The target is an antibiotic biosynthesis monooxygenase from Virgibacillus.

Target sequence: MKAYMTNGTYSFLKQLEQKYHHKQFLFMENEANTLAYYEGEGKSIFASGRTYDILQGTGTCLKRGFVAMHHIPVTEEGQPVFEHQMQHRDNILVTTPGFQAFRFLKPTKGHVYVILTQWSTKAAYESWKATETYTKLYQNHHVKLPAYFADRPFNALYHMVKEDDEKQ

Starting nanobody, numbered sequentially along its chain: EVQLVESGGGLVQAGESLRLSCAASGSLDNYLVLGWYRQPPGKQREGVAAIHIGGEKWYAESVKGRFAISKANAKNTVYLQMNSLRPEDTAVYYCKVLLNDGDYWGQGTQVTVSS

Predicted complex (target, then binder):
């Protein structure tokens, strides 16, 4: 199972979705961009997008809520250690208030992993972010970064785009 | 594959402003990080400013409040507005883009600030 995503204008990405005769895209946005996301197999619909292997997944990505994508650059030699460290981290999320979905995404090209979490509200995400569990999982302290990180992690935050109610 | 071309460098007096541009040969819509680095004379290359995917910006402490990074979506161009320039800002300035498949660097543009 793979995840596929790309940035673009909503109107362009919506036309692309309609061309393939399926409502498979999840749309999300912030002040900087609009992102289209889908899961599946095979060749990407996106010409210049990002493709990931889903190493771990819990819950269903909904068309409502708030998404956090935590980007983690990992050294080539550190990838097995990092992936092992992540194997047992999703079980706690299922019981967290407002949790909707989790995806551990390994890039098919490059070295920047993505941890995707979806929440019912931004407030639910912020409450979870303040916990000891978040700190241990992502090591967001100003303490020494793990040796397997190639660079400092960074977040991209989005609200899900609600589709037009007039659309059948 | 993306090629990056910097422009806008030059010689200026302390206190003046410059605007650097970095034009990309391909789309930047799927960038992970857009950044500016500099190499002062006789020193190692250091980060100056960045835009991360999702829009978060970062600045080195030495340039906060004076420099501003921005992106023109329609032009595939990254800018660095440099205000209140100091002799210590003298360096070769490099554009860098992190895409999904790796880093791409420009050739650099010289900025010289005289007192």
């Amino acid at each position: 199972m793979k995840a596929y995503m790309t940035n673009g204008t909503y109107s362009f990405l919506k036309q692309l979705e309609q061309k393939y005769h399926h409502k498979q895209f999840l749309f999300m946005e912030n002040e900087a961009n609009t992102l289209a996301y889908y899961e599946g197999e095979g060749k990407s619909i996106f010409a210049s997008g990002r493709t990931y292997d889903i190493l771990q997944g819990t819950g269903t990505c909904l068309k409502r809520g708030f998404v956090a994508m935590h980007h983690i650059p990992v050294t080539e030699e550190g990838q097995p250690v990092f992936e092992h460290q992540m194997q047992h981290r999703d079980n706690i999320l299922v019981t967290t208030p407002g949790f909707q979905a989790f995806r551990f995404l390994k890039p098919t090209k490059g070295h920047v992993y993505v941890i995707l979490t979806q929440w019912s509200t931004k407030a639910a995400y912020e409450s979870w972010k303040a916990t000891e569990t978040y700190t241990k999982l992502y090591q967001n302290h100003h303490v020494k970064l793990p040796a397997y990180f190639a660079d400092r992690p960074f977040n991209a935050l989005y609200h899900m785009v609600k589709e037009d109610d007039e659309k059948q | 594959e993306v090629q990056l071309v910097e422009s806008g460098g030059g010689l200026v007096q302390a206190g003046e402003s410059l605007r650097l541009s970095c034009a990309a040969s391909g789309s930047l819509d799927n960038y992970l990080v857009l950044g500016w680095y500099r190499q002062p004379p006789g020193k190692q290359r250091e980060g100056v400013a960045a835009i991360h995917i999702g829009g978060e910006k970062w600045y080195a402490e030495s340039v906060k409040g004076r420099f501003a990074i921005s992106k023109a979506n329609a032009k595939n161009t990254v800018y660095l507005q440099m205000n209140s320039l100091r002799p210590e800002d003298t360096a070769v300035y490099y554009c860098k883009v992190l895409l999904n498949d790796g880093d791409y660097w420009g050739q650099g543009t010289q900025v010289t600030v005289s007192s």

All structures and outcomes here come from computational prediction, and real binding may differ.

## Trial 1: L32W and L98N

In the starting binder, Leu32 of CDR1 rested against the target's Arg50 and Val112, while Leu98 of CDR3 only grazed His111 and Val112. Replacing them with tryptophan and asparagine ranked far worse, and the starting sequence remained the working design. No reliable binding arrangement emerged. The bulky indole may not have fitted, but the loss of Leu98 could also have been responsible.

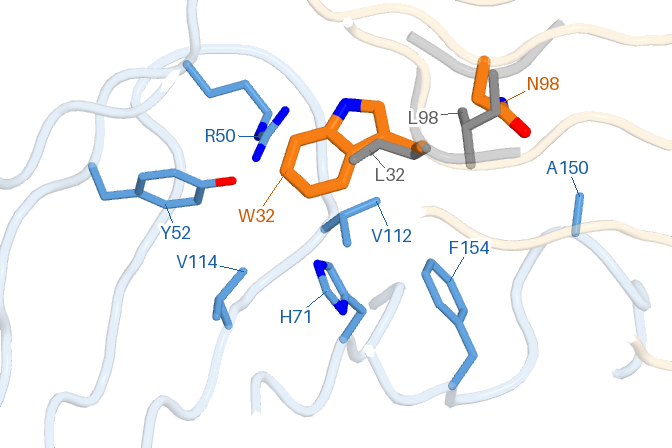
L32W and L98N near target Arg50, Val112 and Phe154, with old side chains gray, new ones orange and target residues blue. The close-ups each come from a single predicted structure, whose polar contacts are dashed; the text follows the consensus of the predictions, so the two can differ.

## Trial 2: V33I and I53F

Both edits enlarged hydrophobic binder residues: Val33 in CDR1, which touched target Phe154, and Ile53 in CDR2, which touched His71 and Phe154. The pair was predicted to be neutral and was not kept.

Ile33 added target Asp151 to its contacts, and Phe53 added Leu35, Arg50 and Ala156. However, binder Asp29 and Asn30 lost hydrogen bonds to target Thr6 and Asn7. Gains in one region may have been offset by losses in another.

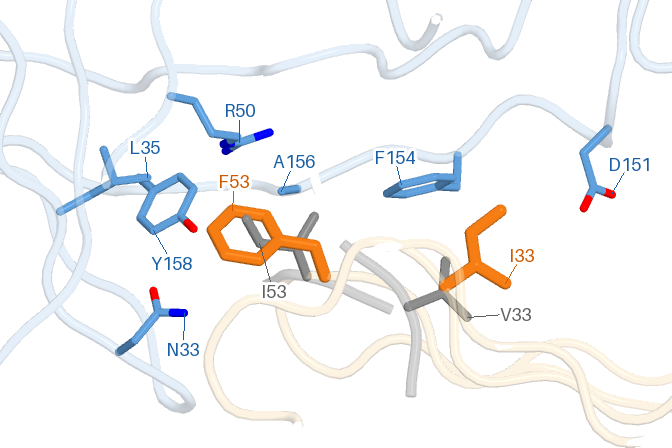
I53F and V33I with target Leu35, Arg50, Asp151, Phe154 and Ala156.

## Trial 3: H52N, N100D and D101N

Binder His52 in CDR2 lay against target Phe154. In CDR3, Asn100 lay against target Arg50, and Asp101 brushed Lys109 and Gly110. With all three replaced, the nanobody ranked better and became the working design.

The binder settled into a different position. Asn52 kept the Phe154 contact, Asp100 formed a backbone-to-backbone hydrogen bond with target Gly110, and Asn101 leaned on Lys109. Binder Ile53 left target His71, and Gly54 lost its backbone hydrogen bond to the target's Asn30. No single edit could be credited.

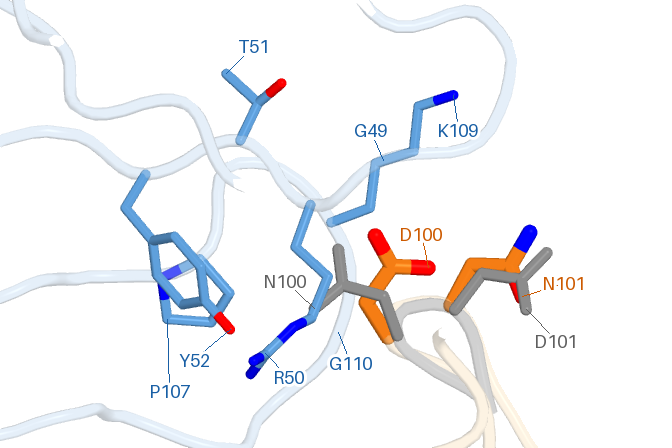
N100D and D101N with target Arg50, Lys109 and Gly110.

## Trial 4: N52Y

Tyrosine replaced the binder's new Asn52, whose partner was target Phe154. This edit was predicted to impair binding, so asparagine stayed. Tyr52 still touched Phe154 and also packed against and hydrogen-bonded to target Arg152. The added contacts did not explain the decline, though a large ring may have been awkward to accommodate.

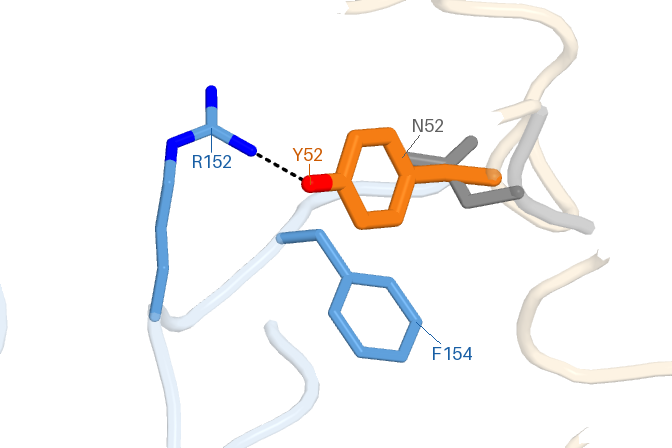
N52Y with target Arg152 and Phe154.

## Trial 5: N52I

The same Asn52, beside target Phe154, was changed to isoleucine. The variant was expected to be a much weaker binder and was dropped. Ile52 maintained the contact, but the nanobody moved on the target. A hydrophobic side chain would seem a natural partner for phenylalanine, yet this branched one may have had the wrong shape for the space.

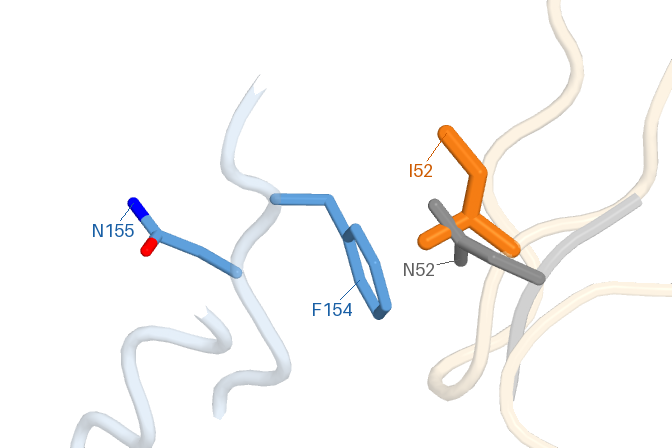
N52I with target Phe154 and Asn155.

## Trial 6: D100N

Binder Asp100, which bonded to target Gly110 through its backbone, was returned to asparagine. The reversal was predicted to be beneficial, giving a working design with only H52N and D101N.

Asn100 lay against target Arg50 and hydrogen-bonded to target Tyr52. The binder's framework residue Tyr37 also gained packing and a hydrogen bond with Phe149, the latter to its backbone. An amide can donate hydrogen bonds as well as accept them, which may have suited this site better than a carboxylate, despite the nearby arginine. A successful group of edits can evidently include an unhelpful one.

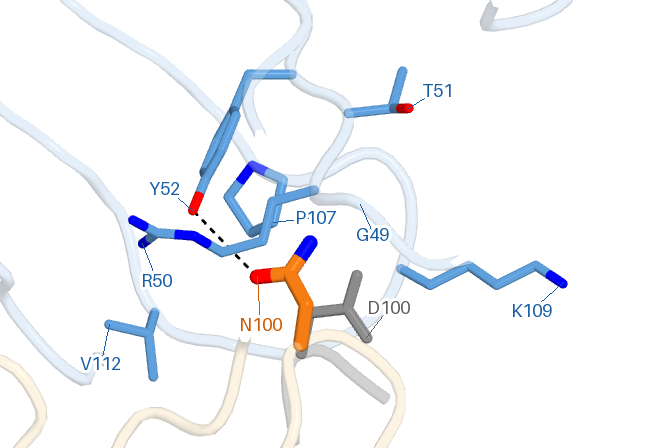
D100N with target Arg50, Tyr52 and Lys109.

## Trial 7: L32E, A50G and Y59F

Binder Leu32 sat against target Arg50 and Val112. In CDR2, Ala50 lightly touched target Phe149 and Ala150, and Tyr59 grazed Phe149. The triple edit ranked worse and was set aside.

The binder shifted, with Glu32 hydrogen-bonding to target His71 and still touching Val112. Gly50 and Phe59 had no consistent partners, binder Tyr37 lost Phe149, and Trp58 lost Arg152. Either a charge beside Val112 or weaker packing around Phe149 could have accounted for the result.

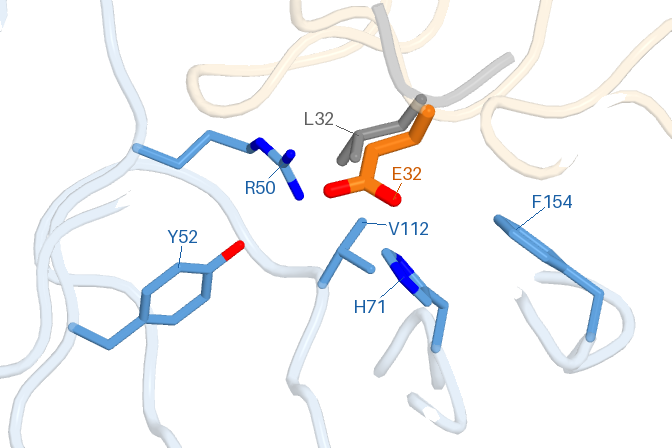
L32E with target Arg50, His71 and Val112.

## Trial 8: N52R

Arginine took the place of binder Asn52 against target Phe154. Predicted binding was greatly impaired, and the edit was rejected. Arg52 still touched Phe154, and binder Val33 and Ile53 gained contacts, but Trp58 lost target Arg152. As with tyrosine and isoleucine, a bulkier replacement may have disturbed the fit. Positive charge near Arg152 could have added to the cost.

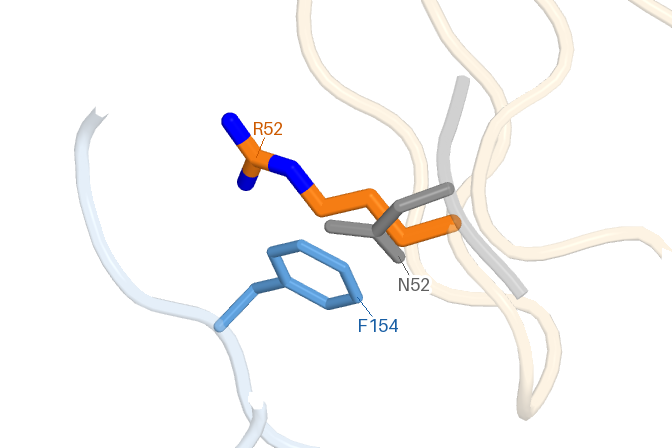
N52R with target Phe154.

## Trial 9: G54P

Gly54 in the binder's CDR2 made only glancing contact with target Phe154, Asn155 and Ala156. With proline there, the design was expected to be a weaker binder, so glycine remained. Pro54 packed against Phe154, while binder Tyr37 lost its hydrogen bond to the Phe149 backbone. Proline restricts backbone geometry, and this loop may have needed glycine's freedom.

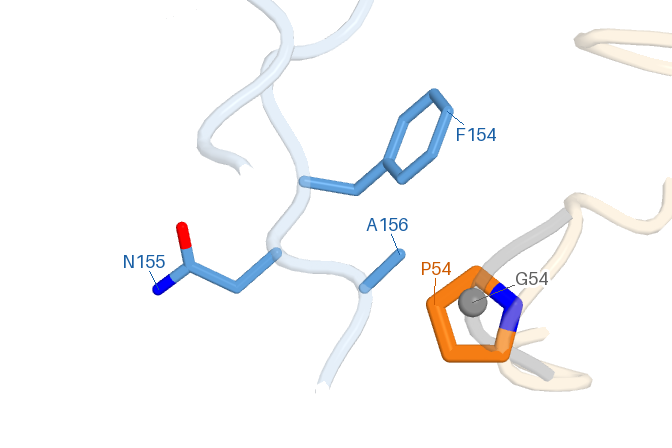
G54P with target Phe154, Asn155 and Ala156.

## Trial 10: L32D, V33R and I53F

Before these edits, binder Leu32 contacted target Arg50 and Val112, Val33 skimmed Ala150 and Phe154, and Ile53 contacted Phe154. The combination was predicted to be strongly deleterious and was discarded.

Asp32 formed a salt bridge with target Arg50, Arg33 formed one with Asp151, and Phe53 reached Arg50 and His71. But the binder moved, and its Asp29 and Asn30 lost hydrogen bonds to target Asn7 and Thr6, as in trial 2. Complementary charges apparently could not compensate for the disrupted fit.

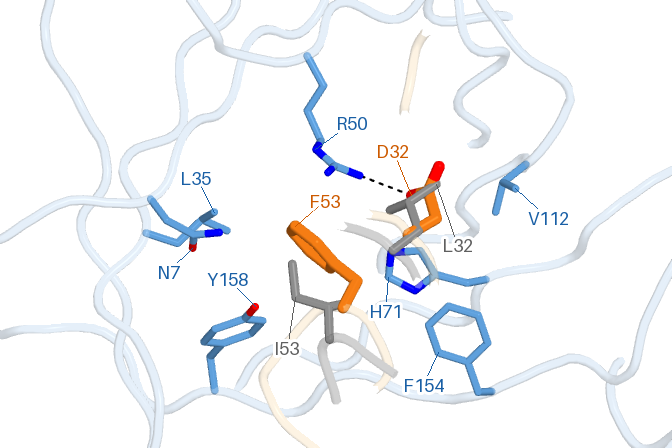
I53F and L32D with target Asn7, Arg50, His71, Val112 and Phe154.

## Trial 11: L32F, V33P and N52P

Phenylalanine replaced binder Leu32, the partner of target Arg50 and Val112. Prolines replaced Val33, loosely beside target Ala150 and Phe154, and Asn52, against Phe154. This variant ranked far worse and was not pursued. Its placement on the target was too uncertain to interpret. The prolines may have distorted both loops, or the new ring may have crowded the interface.

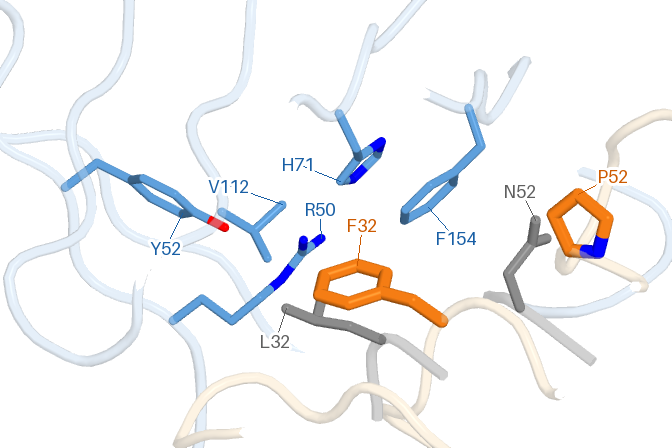
L32F and N52P with target Arg50, Val112 and Phe154.

## Trial 12: N52G and Y59K

These edits removed the binder side chain at Asn52, which met target Phe154, and put lysine at Tyr59, which brushed Phe149. Together they were predicted to impair binding, leaving the working design unchanged.

Gly52 hardly reached Phe154, and Lys59 found no stable partner. Despite new hydrogen bonds elsewhere, binder Ile53 lost Phe154 and Tyr37 lost Phe149. Looser packing around these target rings was a plausible cause, though the edits could not be separated.

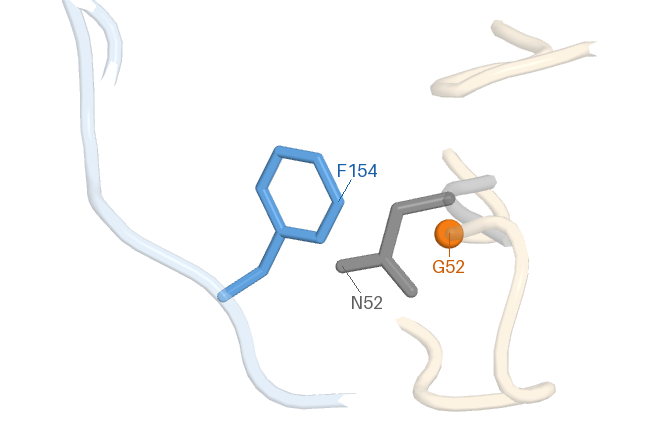
N52G with target Phe154.

## Trial 13: L32F

Binder Leu32, against target Arg50 and Val112, was now changed to phenylalanine alone. A much weaker binder was expected from this variant, and leucine was retained.

Phe32 kept both partners and added target His71. Other packing rearranged, and hydrogen bonds from binder Asn100 to target Tyr52 and from Tyr37 to the Phe149 backbone disappeared. The ring was probably too bulky, which could also help explain trials 1 and 11.

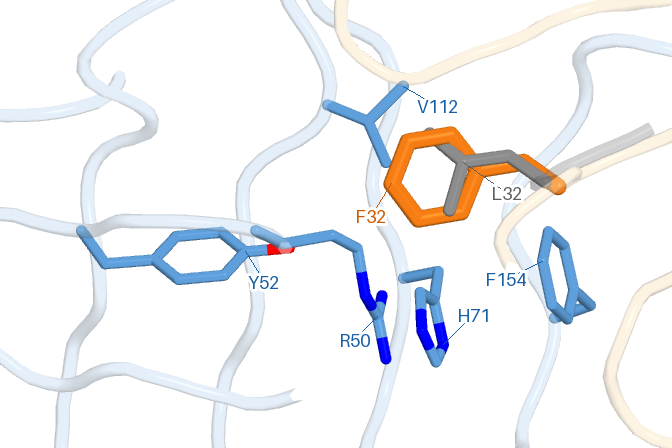
L32F with target Arg50, Tyr52, His71 and Val112.

## Trial 14: I53F

Phenylalanine alone replaced binder Ile53, which rested on target Phe154. The edit was predicted to be highly deleterious and was not adopted. No dependable complex was modelled, so the cause was unclear. The same edit had belonged to a neutral pair in trial 2, suggesting that tolerance for this ring depended on the surrounding binder sequence.

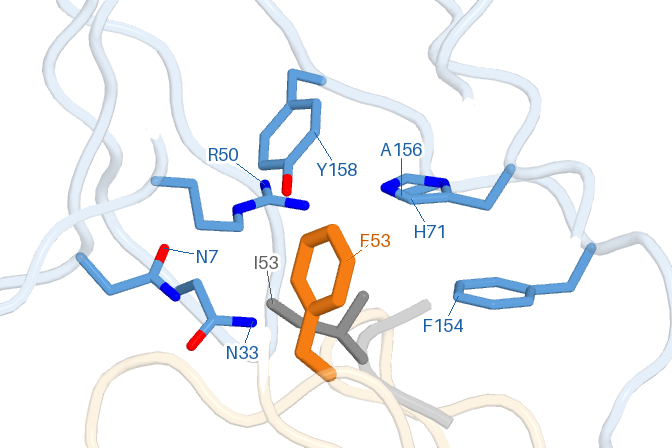
I53F with target Arg50, His71, Phe154 and Ala156.

## Trial 15: N30F

Asn30 in the binder's CDR1 packed against and hydrogen-bonded to target Thr6, and also bonded to the backbones of Asn7 and Ser48. Its phenylalanine variant ranked far worse, so Asn30 stayed. Phe30 merely lay against target Ser48 and Gly49. Without an amide it could not reproduce the hydrogen-bond network, which probably anchored this loop.

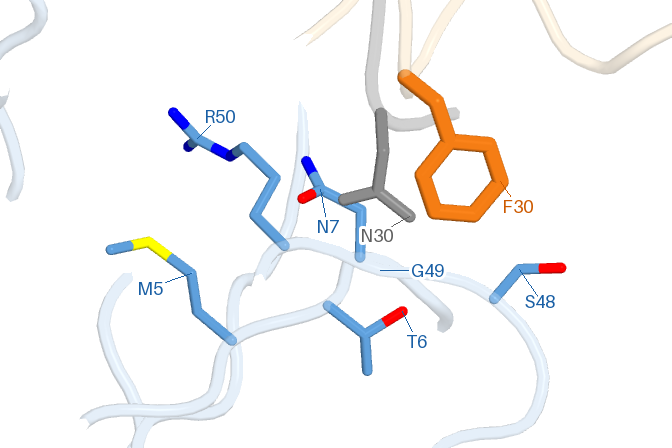
N30F with target Thr6, Asn7, Ser48 and Gly49.

## Trial 16: N30T, V33Y and G54H

Threonine replaced binder Asn30, with its bonds to target Thr6, Asn7 and Ser48. Rings were introduced at Val33, which grazed target Ala150 and Phe154, and at Gly54, which grazed Phe154 through Ala156. The set was predicted to impair binding severely and was abandoned. The binder could not be placed with confidence. Loss of the Asn30 amide and the added bulk were both possible causes.

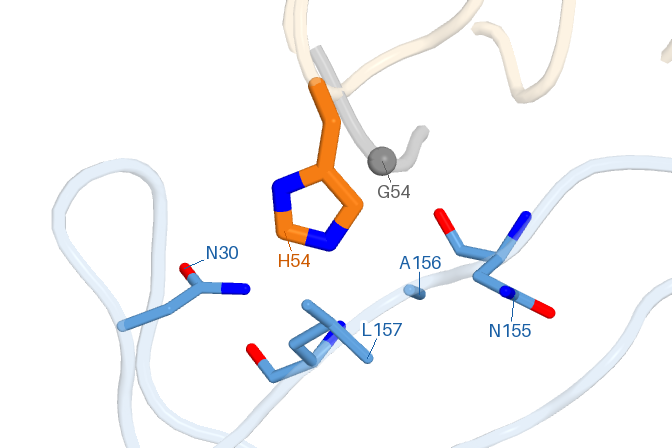
G54H with target Asn30, Asn155, Ala156 and Leu157.

## Trial 17: L32I and N100Q

Binder Leu32 touched target Arg50 and Val112, while Asn100 touched Arg50 and hydrogen-bonded to target Tyr52. These conservative edits were predicted to improve binding, and both entered the working design.

Ile32 kept Val112 and exchanged Arg50 for Phe154. Gln100 lay against target Arg50 and Pro107 and hydrogen-bonded to the Thr51 backbone, while binder Trp58 gained Phe154. Isoleucine changed shape without adding bulk, and glutamine extended the amide's reach. Either or both may have helped.

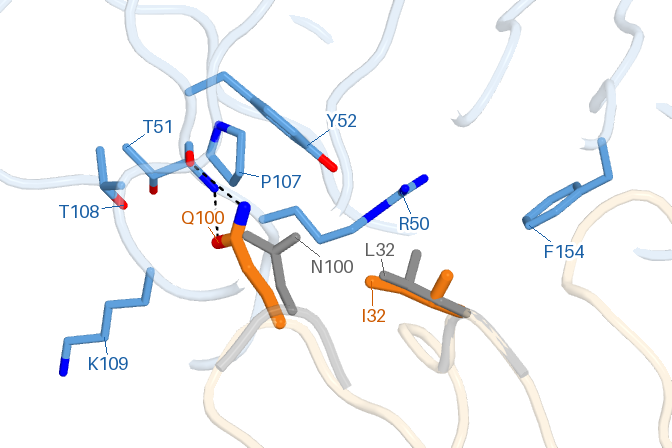
N100Q and L32I with target Arg50, Thr51, Pro107 and Phe154.

## The resulting design

The best design overall carried L32I, H52N, N100Q and D101N. It ranked far better than the start, and its interface was predicted with confidence.

Final sequence: EVQLVESGGGLVQAGESLRLSCAASGSLDNYIVLGWYRQPPGKQREGVAAINIGGEKWYAESVKGRFAISKANAKNTVYLQMNSLRPEDTAVYYCKVLLQNGDYWGQGTQVTVSS

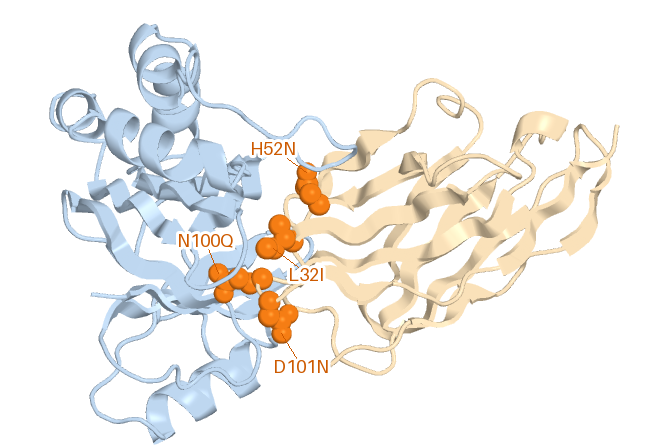
The whole final complex, with the target pale blue, the binder pale orange and side chains that differ from the start as orange spheres.

## What this target wants from a binder

The predictions favor close packing around target Phe154, supplied by binder Ile32, Asn52, Ile53 and Trp58. Position 32, which also covers target Val112, appears to need a medium-sized aliphatic side chain. Position 52 did best with a compact amide, and position 54 with glycine. Nearby, binder Tyr37 and Ala50 cover target Phe149, while Trp58 extends over Ala150 and Arg152.

At the polar sites, the predictions favor keeping the Asp29 backbone bond to target Asn7, the Asn30 network with Thr6, Asn7 and Ser48, and a neutral amide at binder position 100 beside target Arg50. Asn101 was carried along but never tested alone.

They disfavor aromatic rings at binder positions 30 and 32, and at 53 in the improved design, along with bulky or branched residues at 52 and proline at 54. Charges at 32 appeared only in combinations that ranked worse. Extra contacts and salt bridges were not enough to improve predicted binding when established interactions were lost.